# A minibinder for an OstA-like protein

The target is an OstA-like protein from Bacteroidota.

Target sequence: MKKIMTLLTLATFFGLTQTASAQTKSGDDITISSDKVVFDKDPQFICKQLIYNDKTHVMTLTDNVSLKTDKFEFADAGKVVYNEKTKKLIIYDCKGFTIDGKIVVKDNVSEVKTVEYTLGDDTVYLL

Starting binder: MKIKAKIKKEKLKKIAKKLEKNGSDVEVDKKSGKLTVKAKSEEELLIIKFYLKIQGAEDVEHEIN

Folding the sequences together gives this model.
Amino acid sequence: MKKIMTLLTLATFFGLTQTASAQTKSGDDITISSDKVVFDKDPQFICKQLIYNDKTHVMTLTDNVSLKTDKFEFADAGKVVYNEKTKKLIIYDCKGFTIDGKIVVKDNVSEVKTVEYTLGDDTVYLL
Amino acid sequence: MKIKAKIKKEKLKKIAKKLEKNGSDVEVDKKSGKLTVKAKSEEELLIIKFYLKIQGAEDVEHEIN
Repeated sequence: MKKIMTLLTLATFFGLTQTASAQTKSGDDITISSDKVVFDKDPQFICKQLIYNDKTHVMTLTDNVSLKTDKFEFADAGKVVYNEKTKKLIIYDCKGFTIDGKIVVKDNVSEVKTVEYTLGDDTVYLL
Repeated sequence: MKIKAKIKKEKLKKIAKKLEKNGSDVEVDKKSGKLTVKAKSEEELLIIKFYLKIQGAEDVEHEIN
């Protein structure tokens, strides 16, 4: 399997849609790395690394991840794993969240660090 | 590269405007709720696709052509 690696690293002080990024491709993975990976000025998500696996359809966001949807949002997490097929988000090292809906605690969780949310649902699960 | 999605009518205009303001070429069919966006790179494709997913867009697919 041929690996194609393209690395561009730029620091940007604009802090907006002009954020510089580096893209690499390794096997089935496409990786975007930057000081700030964002869509626009009023972002619905932020991270420092976004990894997409084209075979599994799994997207991974790492480092200071924030995300905002209609019913669920969080401002800081260590990693988010998103499965496009199931629409399920697993949020690791979640520092807190807001849900317009229900919270369900699974098992005997003594330290809640992992949160599970399916896009469009009104229920979040503490794992 | 193109991303196609179906978006609820009440969100369609807002999402299309945000994509256009961010420099994307956007086509909208108000009757069907379908939106088509051109992406200039795989990076832009992935970012826009995820944005649409978290906005609640359905049937989000991409075409390389």

All structures and effects here come from comparing computed predictions, not from measurements.

## Helix 2 and the adjoining loop

Binder Glu42 hydrogen-bonds to target Gln23, and binder Phe50 rests against target Phe45, Met59, Leu61, Leu67 and Tyr82. Is binding enhanced in the p.Glu42Asp, p.Phe50Ile mutant?

Prediction: No, it is greatly diminished, and no reliable pose emerges. Beta-branched isoleucine may fit the hydrophobic patch poorly, but the two changes cannot be separated. The starting binder remains the working design.

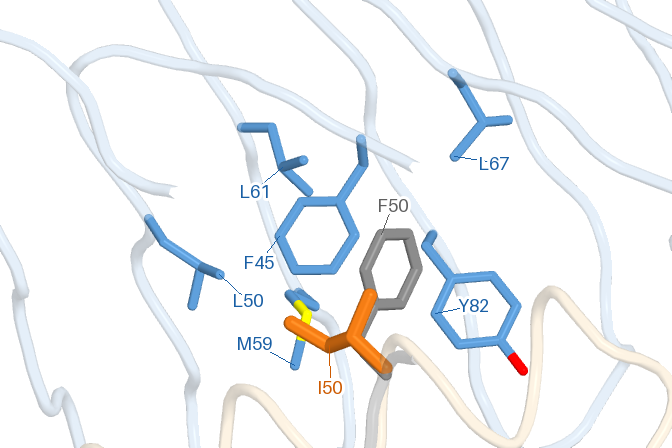
The p.Phe50Ile change, overlaid on the earlier pose near target Phe45, Met59 and Leu61, with the old side chain gray, the new orange and target residues blue. In every panel, a dashed line is a polar contact in that particular model; a bond that most other predictions lack is treated as absent in the text.

Binder Glu43 hydrogen-bonds to target Ser21 and touches Ile32; binder Gln55 grazes target Gln44. True or false: p.Glu43Gln with p.Gln55Lys would favor binding.

Prediction: False; binding would be about the same, so neither is kept. Gln43 retains only target Ile32, while Lys55 settles against target Gln44. The Ser21 bond seems dispensable.

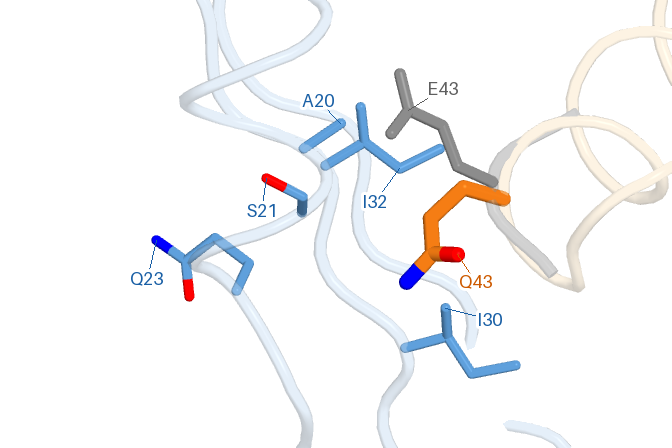
The p.Glu43Gln change near target Ser21 and Ile32.

Binder Lys53 lies against target Tyr82. Would you expect p.Lys53His to loosen the binder's hold?

Prediction: No, it tightens it greatly, and this mutant becomes the working design. His53 touches and hydrogen-bonds to both target Tyr82 and Glu84. Its compact ring probably combines packing and polar bonding better than flexible lysine.

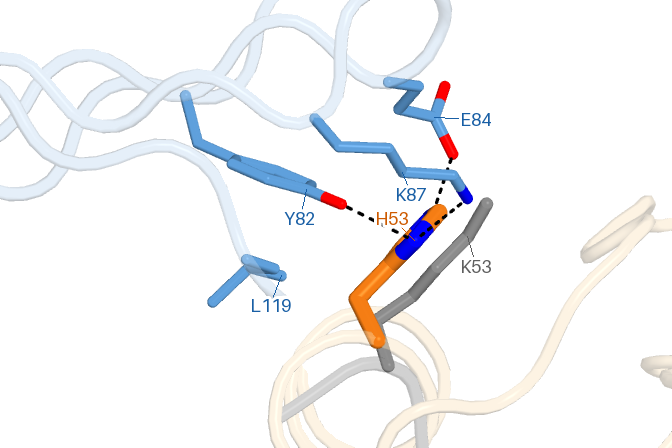
The p.Lys53His change near target Tyr82 and Glu84.

Binder Ala57, in a loop, just brushes target Lys87. Tell me whether p.Ala57Trp affects binding.

Prediction: It seems to: binding weakens sharply, so alanine stays. Tryptophan adds no contact, and binder Leu46 loses target Met59. The bulk may disturb the loop, though the contacts hardly explain so large a drop.

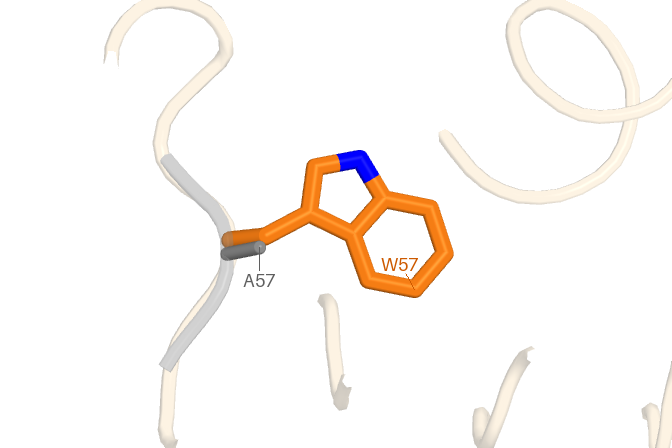
The p.Ala57Trp change, with no target residue near enough to draw.

Binder Phe50 covers the hydrophobic patch, now including target Leu89, and binder His53 bonds to target Tyr82 and Glu84. Does p.Phe50Leu with p.His53Leu compromise recognition?

Prediction: Yes, severely; both are dropped. Binder Leu50 reaches only target Phe45, Leu50 and Met59. Leu53 touches target Tyr82 and Leu119, but its side chain cannot hydrogen-bond, a plausible part of the cost.

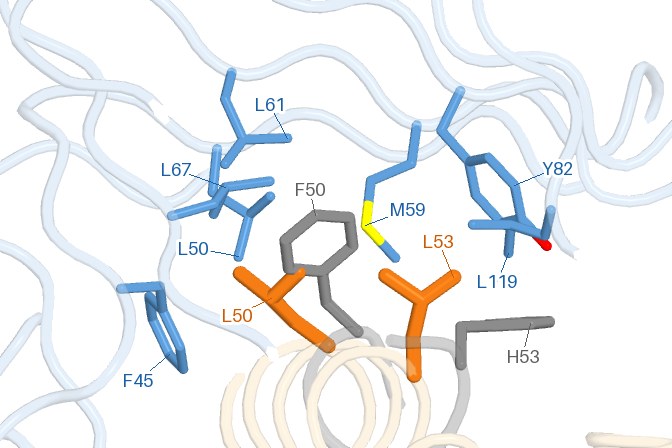
The p.Phe50Leu and p.His53Leu changes near target Phe45, Met59 and Tyr82.

## Both helices and their surroundings

Binder Leu19, on helix 1, touches target Phe39, and binder Ala57 skims target Lys87. Is binding enhanced by p.Leu19Tyr with p.Ala57Glu?

Prediction: No, it is greatly diminished, and the pair is discarded. The pose shifts, neither new residue holds a steady contact, and binder His53 loses its bond to target Glu84. Tyrosine may be too large here, though either change could be responsible.

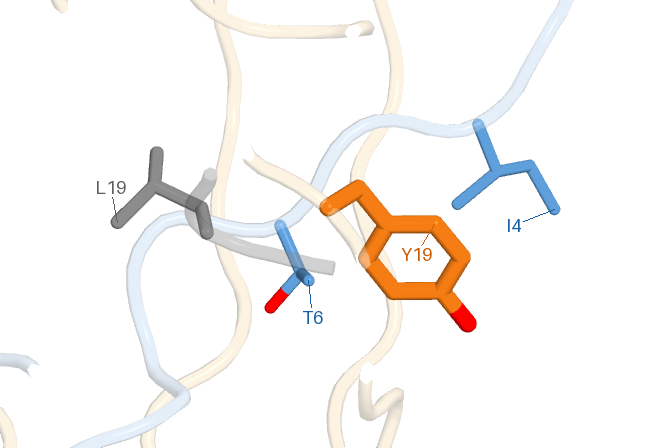
The p.Leu19Tyr change near target Ile4 and Thr6, with the old binder overlaid on the new pose.

Binder Tyr51 lies against target Phe39 and Gln44; binder Glu61, on strand 4, has no lasting contact. True or false: p.Tyr51Asp with p.Glu61Trp would favor binding.

Prediction: False; binding would be essentially unaffected, and the working design stands. Asp51 still touches target Phe39, and Trp61 finds no partner. Position 51 apparently does not need a ring.

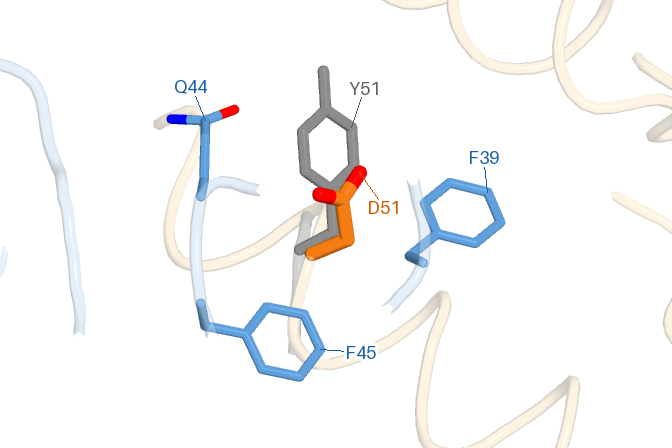
The p.Tyr51Asp change near target Phe39 and Gln44.

Binder Glu42 grazes target Ile30 and Ile32, while binder His53 engages target Tyr82 and Glu84. Would you expect p.Glu42Gln with p.His53Asn to loosen the hold?

Prediction: Yes, it loosens, so neither is kept. Gln42 meets target Ile30. Asn53 preserves both hydrogen bonds but no longer packs against target Glu84, hinting that histidine's shape matters too.

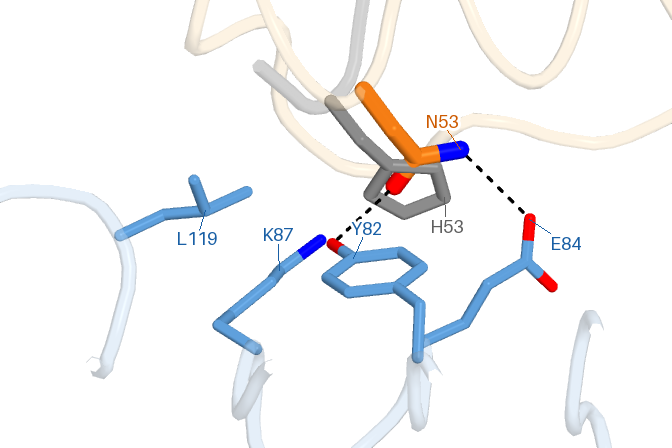
The p.His53Asn change near target Tyr82 and Glu84.

Binder Asn22 touches target Phe39 and Asp40, and binder Ile54 touches target Leu67 and Thr69. Tell me whether p.Asn22Phe with p.Ile54Phe affects binding.

Prediction: It seems to: binding weakens greatly, and both are rejected. Phe22 keeps only target Phe39. Phe54 reaches widely, including target Phe72, Tyr82 and Leu89, but binder Lys14 loses its salt bridge to target Asp70, and binder Leu46 loses target Met59. The larger rings may unseat their neighbors.

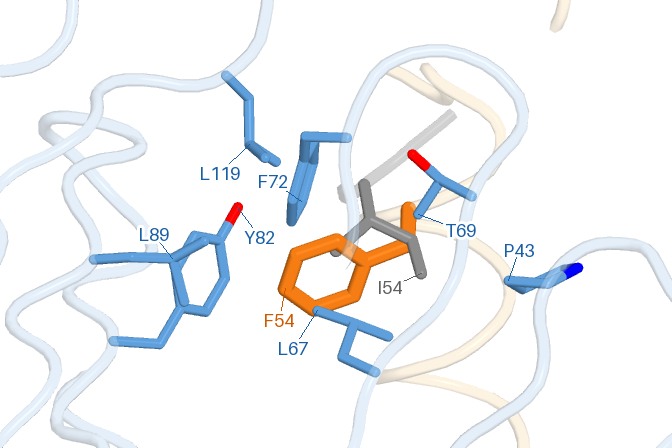
The p.Ile54Phe change near target Leu67, Phe72 and Tyr82.

Binder His53 links target Tyr82 and Glu84. Does p.His53Glu alone compromise recognition?

Prediction: Yes, recognition is compromised, so histidine stays. Glu53 keeps target Tyr82 and forms a salt bridge with Lys87, but it sits close to Glu84. Repulsion between the acids probably outweighs the gain.

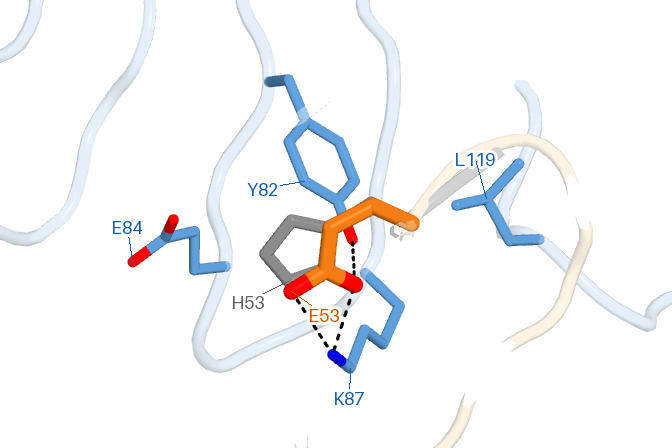
The p.His53Glu change near target Tyr82, Glu84 and Lys87.

## Around target Ile32 and Phe39

Binder Ile47 contacts target Val37, Phe39 and Phe45, and binder Phe50 spans the hydrophobic patch. Is binding enhanced by p.Ile47Lys with p.Phe50Leu?

Prediction: Yes, enhanced, and this mutant becomes the working design. Lys47 hydrogen-bonds to the backbone of target Val38 and lies against Val38 and Phe45, probably exploiting its charged tip and nonpolar stem. Binder Leu50 touches target Phe45, Met59 and Leu61. Neither change earns the credit alone, but leucine's acceptability here points toward p.His53Leu as the earlier liability.

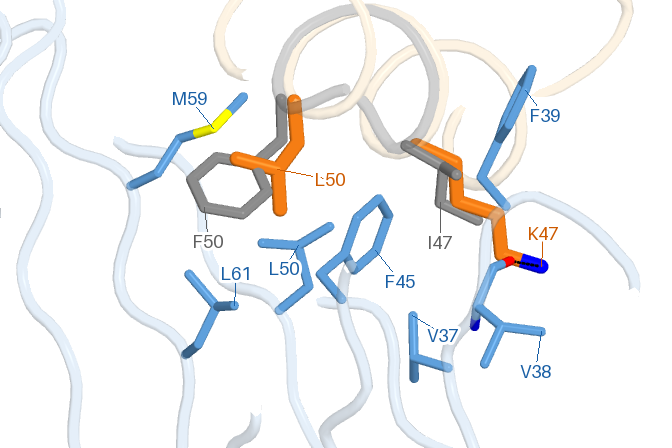
The p.Ile47Lys and p.Phe50Leu changes near target Val38, Phe45 and Met59.

Binder Glu43 touches target Ile32, and binder Glu58, in the loop, barely reaches target Lys87. True or false: p.Glu43Gln with p.Glu58Asp would favor binding.

Prediction: True, and both join the working design. Gln43 keeps target Ile32, Asp58 forms a salt bridge with target Lys87, and binder Leu46 regains target Met59. The shorter acid may be better placed, though its effect is not isolated.

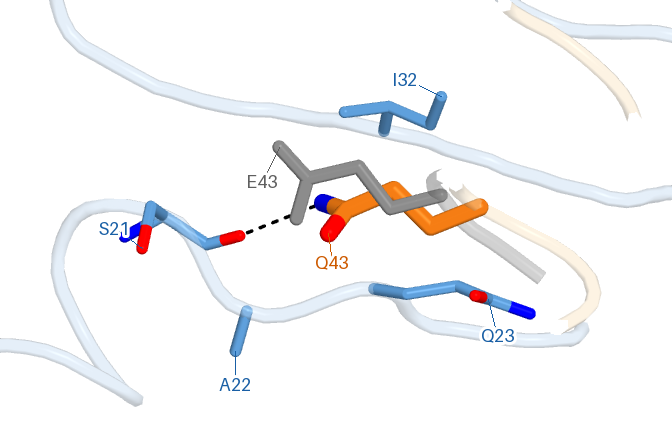
The p.Glu43Gln change near target Ser21 and Ile32.

Binder Gln43 rests on target Ile32. Would you expect p.Gln43Met to loosen the hold?

Prediction: Yes, it loosens greatly, so glutamine stays. Met43 adds contacts with target Ser21 and Gln23, including a backbone hydrogen bond to the latter. However, binder Lys11 loses its salt bridge to target Asp70, and binder Ile54 loses target Leu67. The local gain may pull the binder out of alignment.

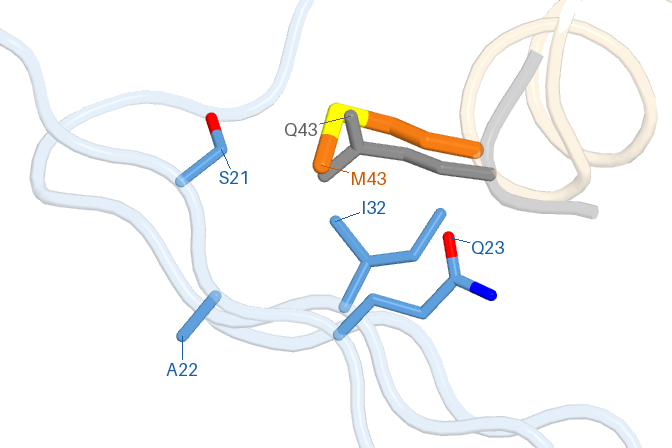
The p.Gln43Met change near target Ser21, Gln23 and Ile32.

Binder Lys18 touches target Phe39 and forms a salt bridge with Asp40; binder Ile48 grazes target Phe39. Tell me whether p.Lys18Arg with p.Ile48Val affects binding.

Prediction: It seems to: binding weakens, and neither is kept. Arg18 retains the bridge and bonds to the backbone of target Asp42 but leaves Phe39, which Val48 still only grazes. That lost packing may contribute, as may the broken bridge from binder Lys11 to target Asp70.

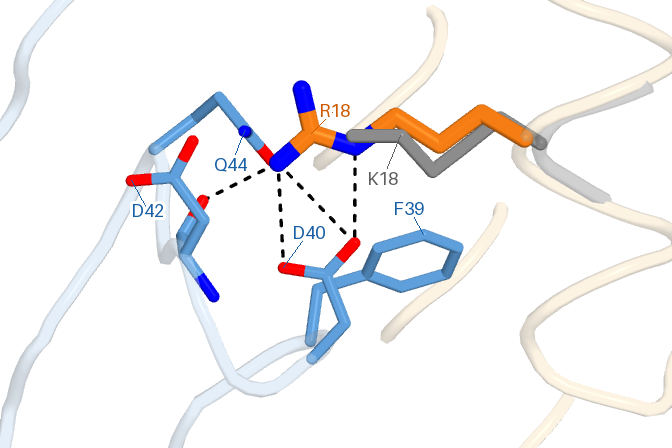
The p.Lys18Arg change near target Phe39, Asp40 and Asp42.

Binder Gln43 has target Ile32 as its partner. Does p.Gln43Lys compromise recognition?

Prediction: No, recognition is about the same, and the working design stands. Lys43 makes the same contact, suggesting that a long polar side chain suffices, charged or not.

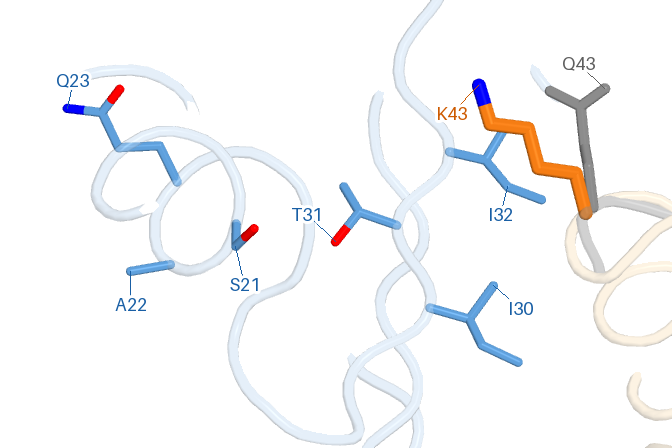
The p.Gln43Lys change near target Ile30 and Ile32.

## Around target Glu84 and Asp70

Binder Lys49 hydrogen-bonds to target Tyr52, touches Met59 and forms a salt bridge with Glu84. Is binding enhanced by p.Lys49Arg?

Prediction: No, it is diminished, so lysine stays. Arg49 keeps all three interactions and also packs against target Tyr52, while binder His62 loses its hydrogen bond to target Asp54. Arginine's broader tip may crowd this spot.

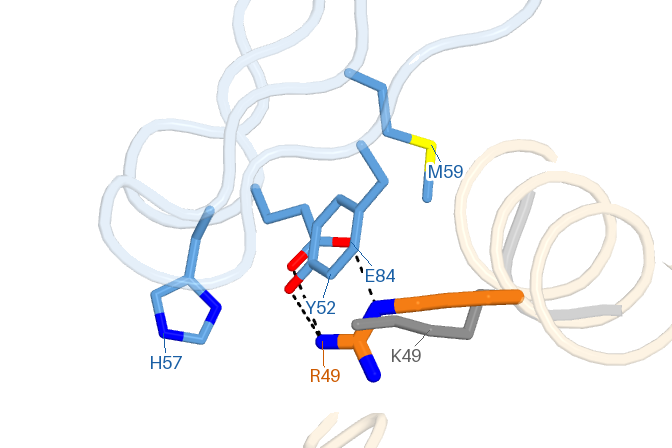
The p.Lys49Arg change near target Tyr52, Met59 and Glu84.

Binder Lys11 forms a salt bridge with target Asp70, and binder Val60, in the loop, skims target Glu84. True or false: p.Lys11Ala with p.Val60Arg would favor binding.

Prediction: False; it would strongly disfavor binding, leaving no trustworthy pose, and both are dropped. Alanine cannot form the bridge and arginine may disrupt the loop, but their shares are unknown.

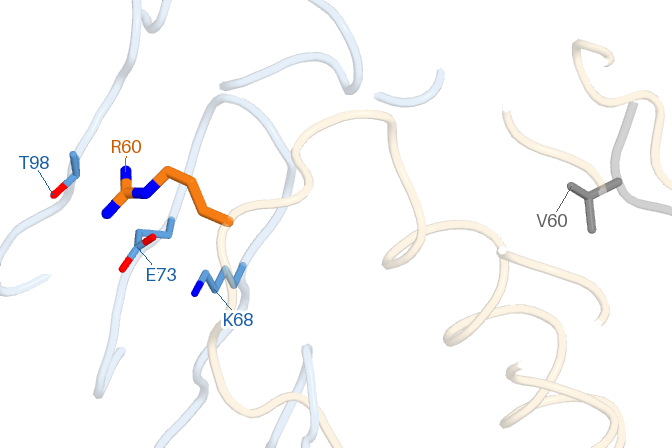
The p.Val60Arg change, overlaid on the earlier pose near target Lys68, Glu73 and Thr98.

## What this target wants

The best design carries p.Glu43Gln, p.Ile47Lys, p.Phe50Leu, p.Lys53His and p.Glu58Asp. It is predicted to bind far better than the starting binder, with a confidently modelled interface.

Final binder: MKIKAKIKKEKLKKIAKKLEKNGSDVEVDKKSGKLTVKAKSEQELLKIKLYLHIQGADDVEHEIN

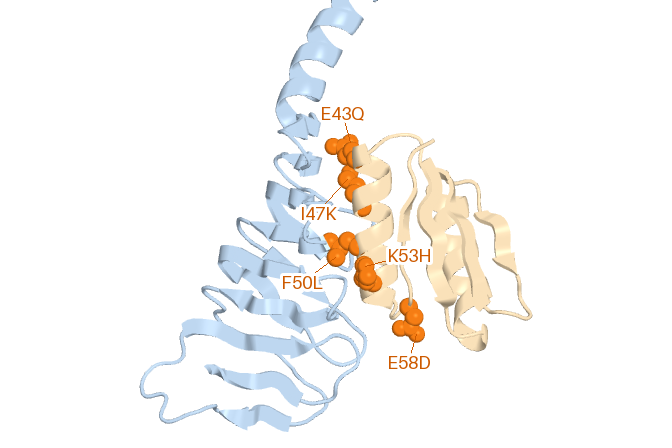
The final complex, with the target pale blue, the binder pale orange and the changed side chains as orange spheres.

The predictions favor a helix 2 that lays medium-sized aliphatic residues, Leu46, Leu50 and Ile54, across the hydrophobic surface around target Ile32, Phe45, Met59 and Leu67. The clearest single preference is binder His53, which both packs and hydrogen-bonds at target Tyr82 and Glu84. On helix 1, binder Lys18, Leu19 and Asn22 gather around target Phe39.

Around that core, the predictions favor a long polar residue at binder position 43 and lysines at 11, 18, 47 and 49, facing target Asp70, Asp40, the Val38 backbone and Glu84 respectively. Binder Asp58 supplies an acid for target Lys87. Of the lysines, only Lys49 is tested alone.

The predictions disfavor methionine at binder position 43, arginine at 49, glutamate at 53 and tryptophan at 57. Large aromatics at 19, 22 and 54 are suspect too, although tested only in pairs. Extra local contacts are a poor guide when others are lost elsewhere.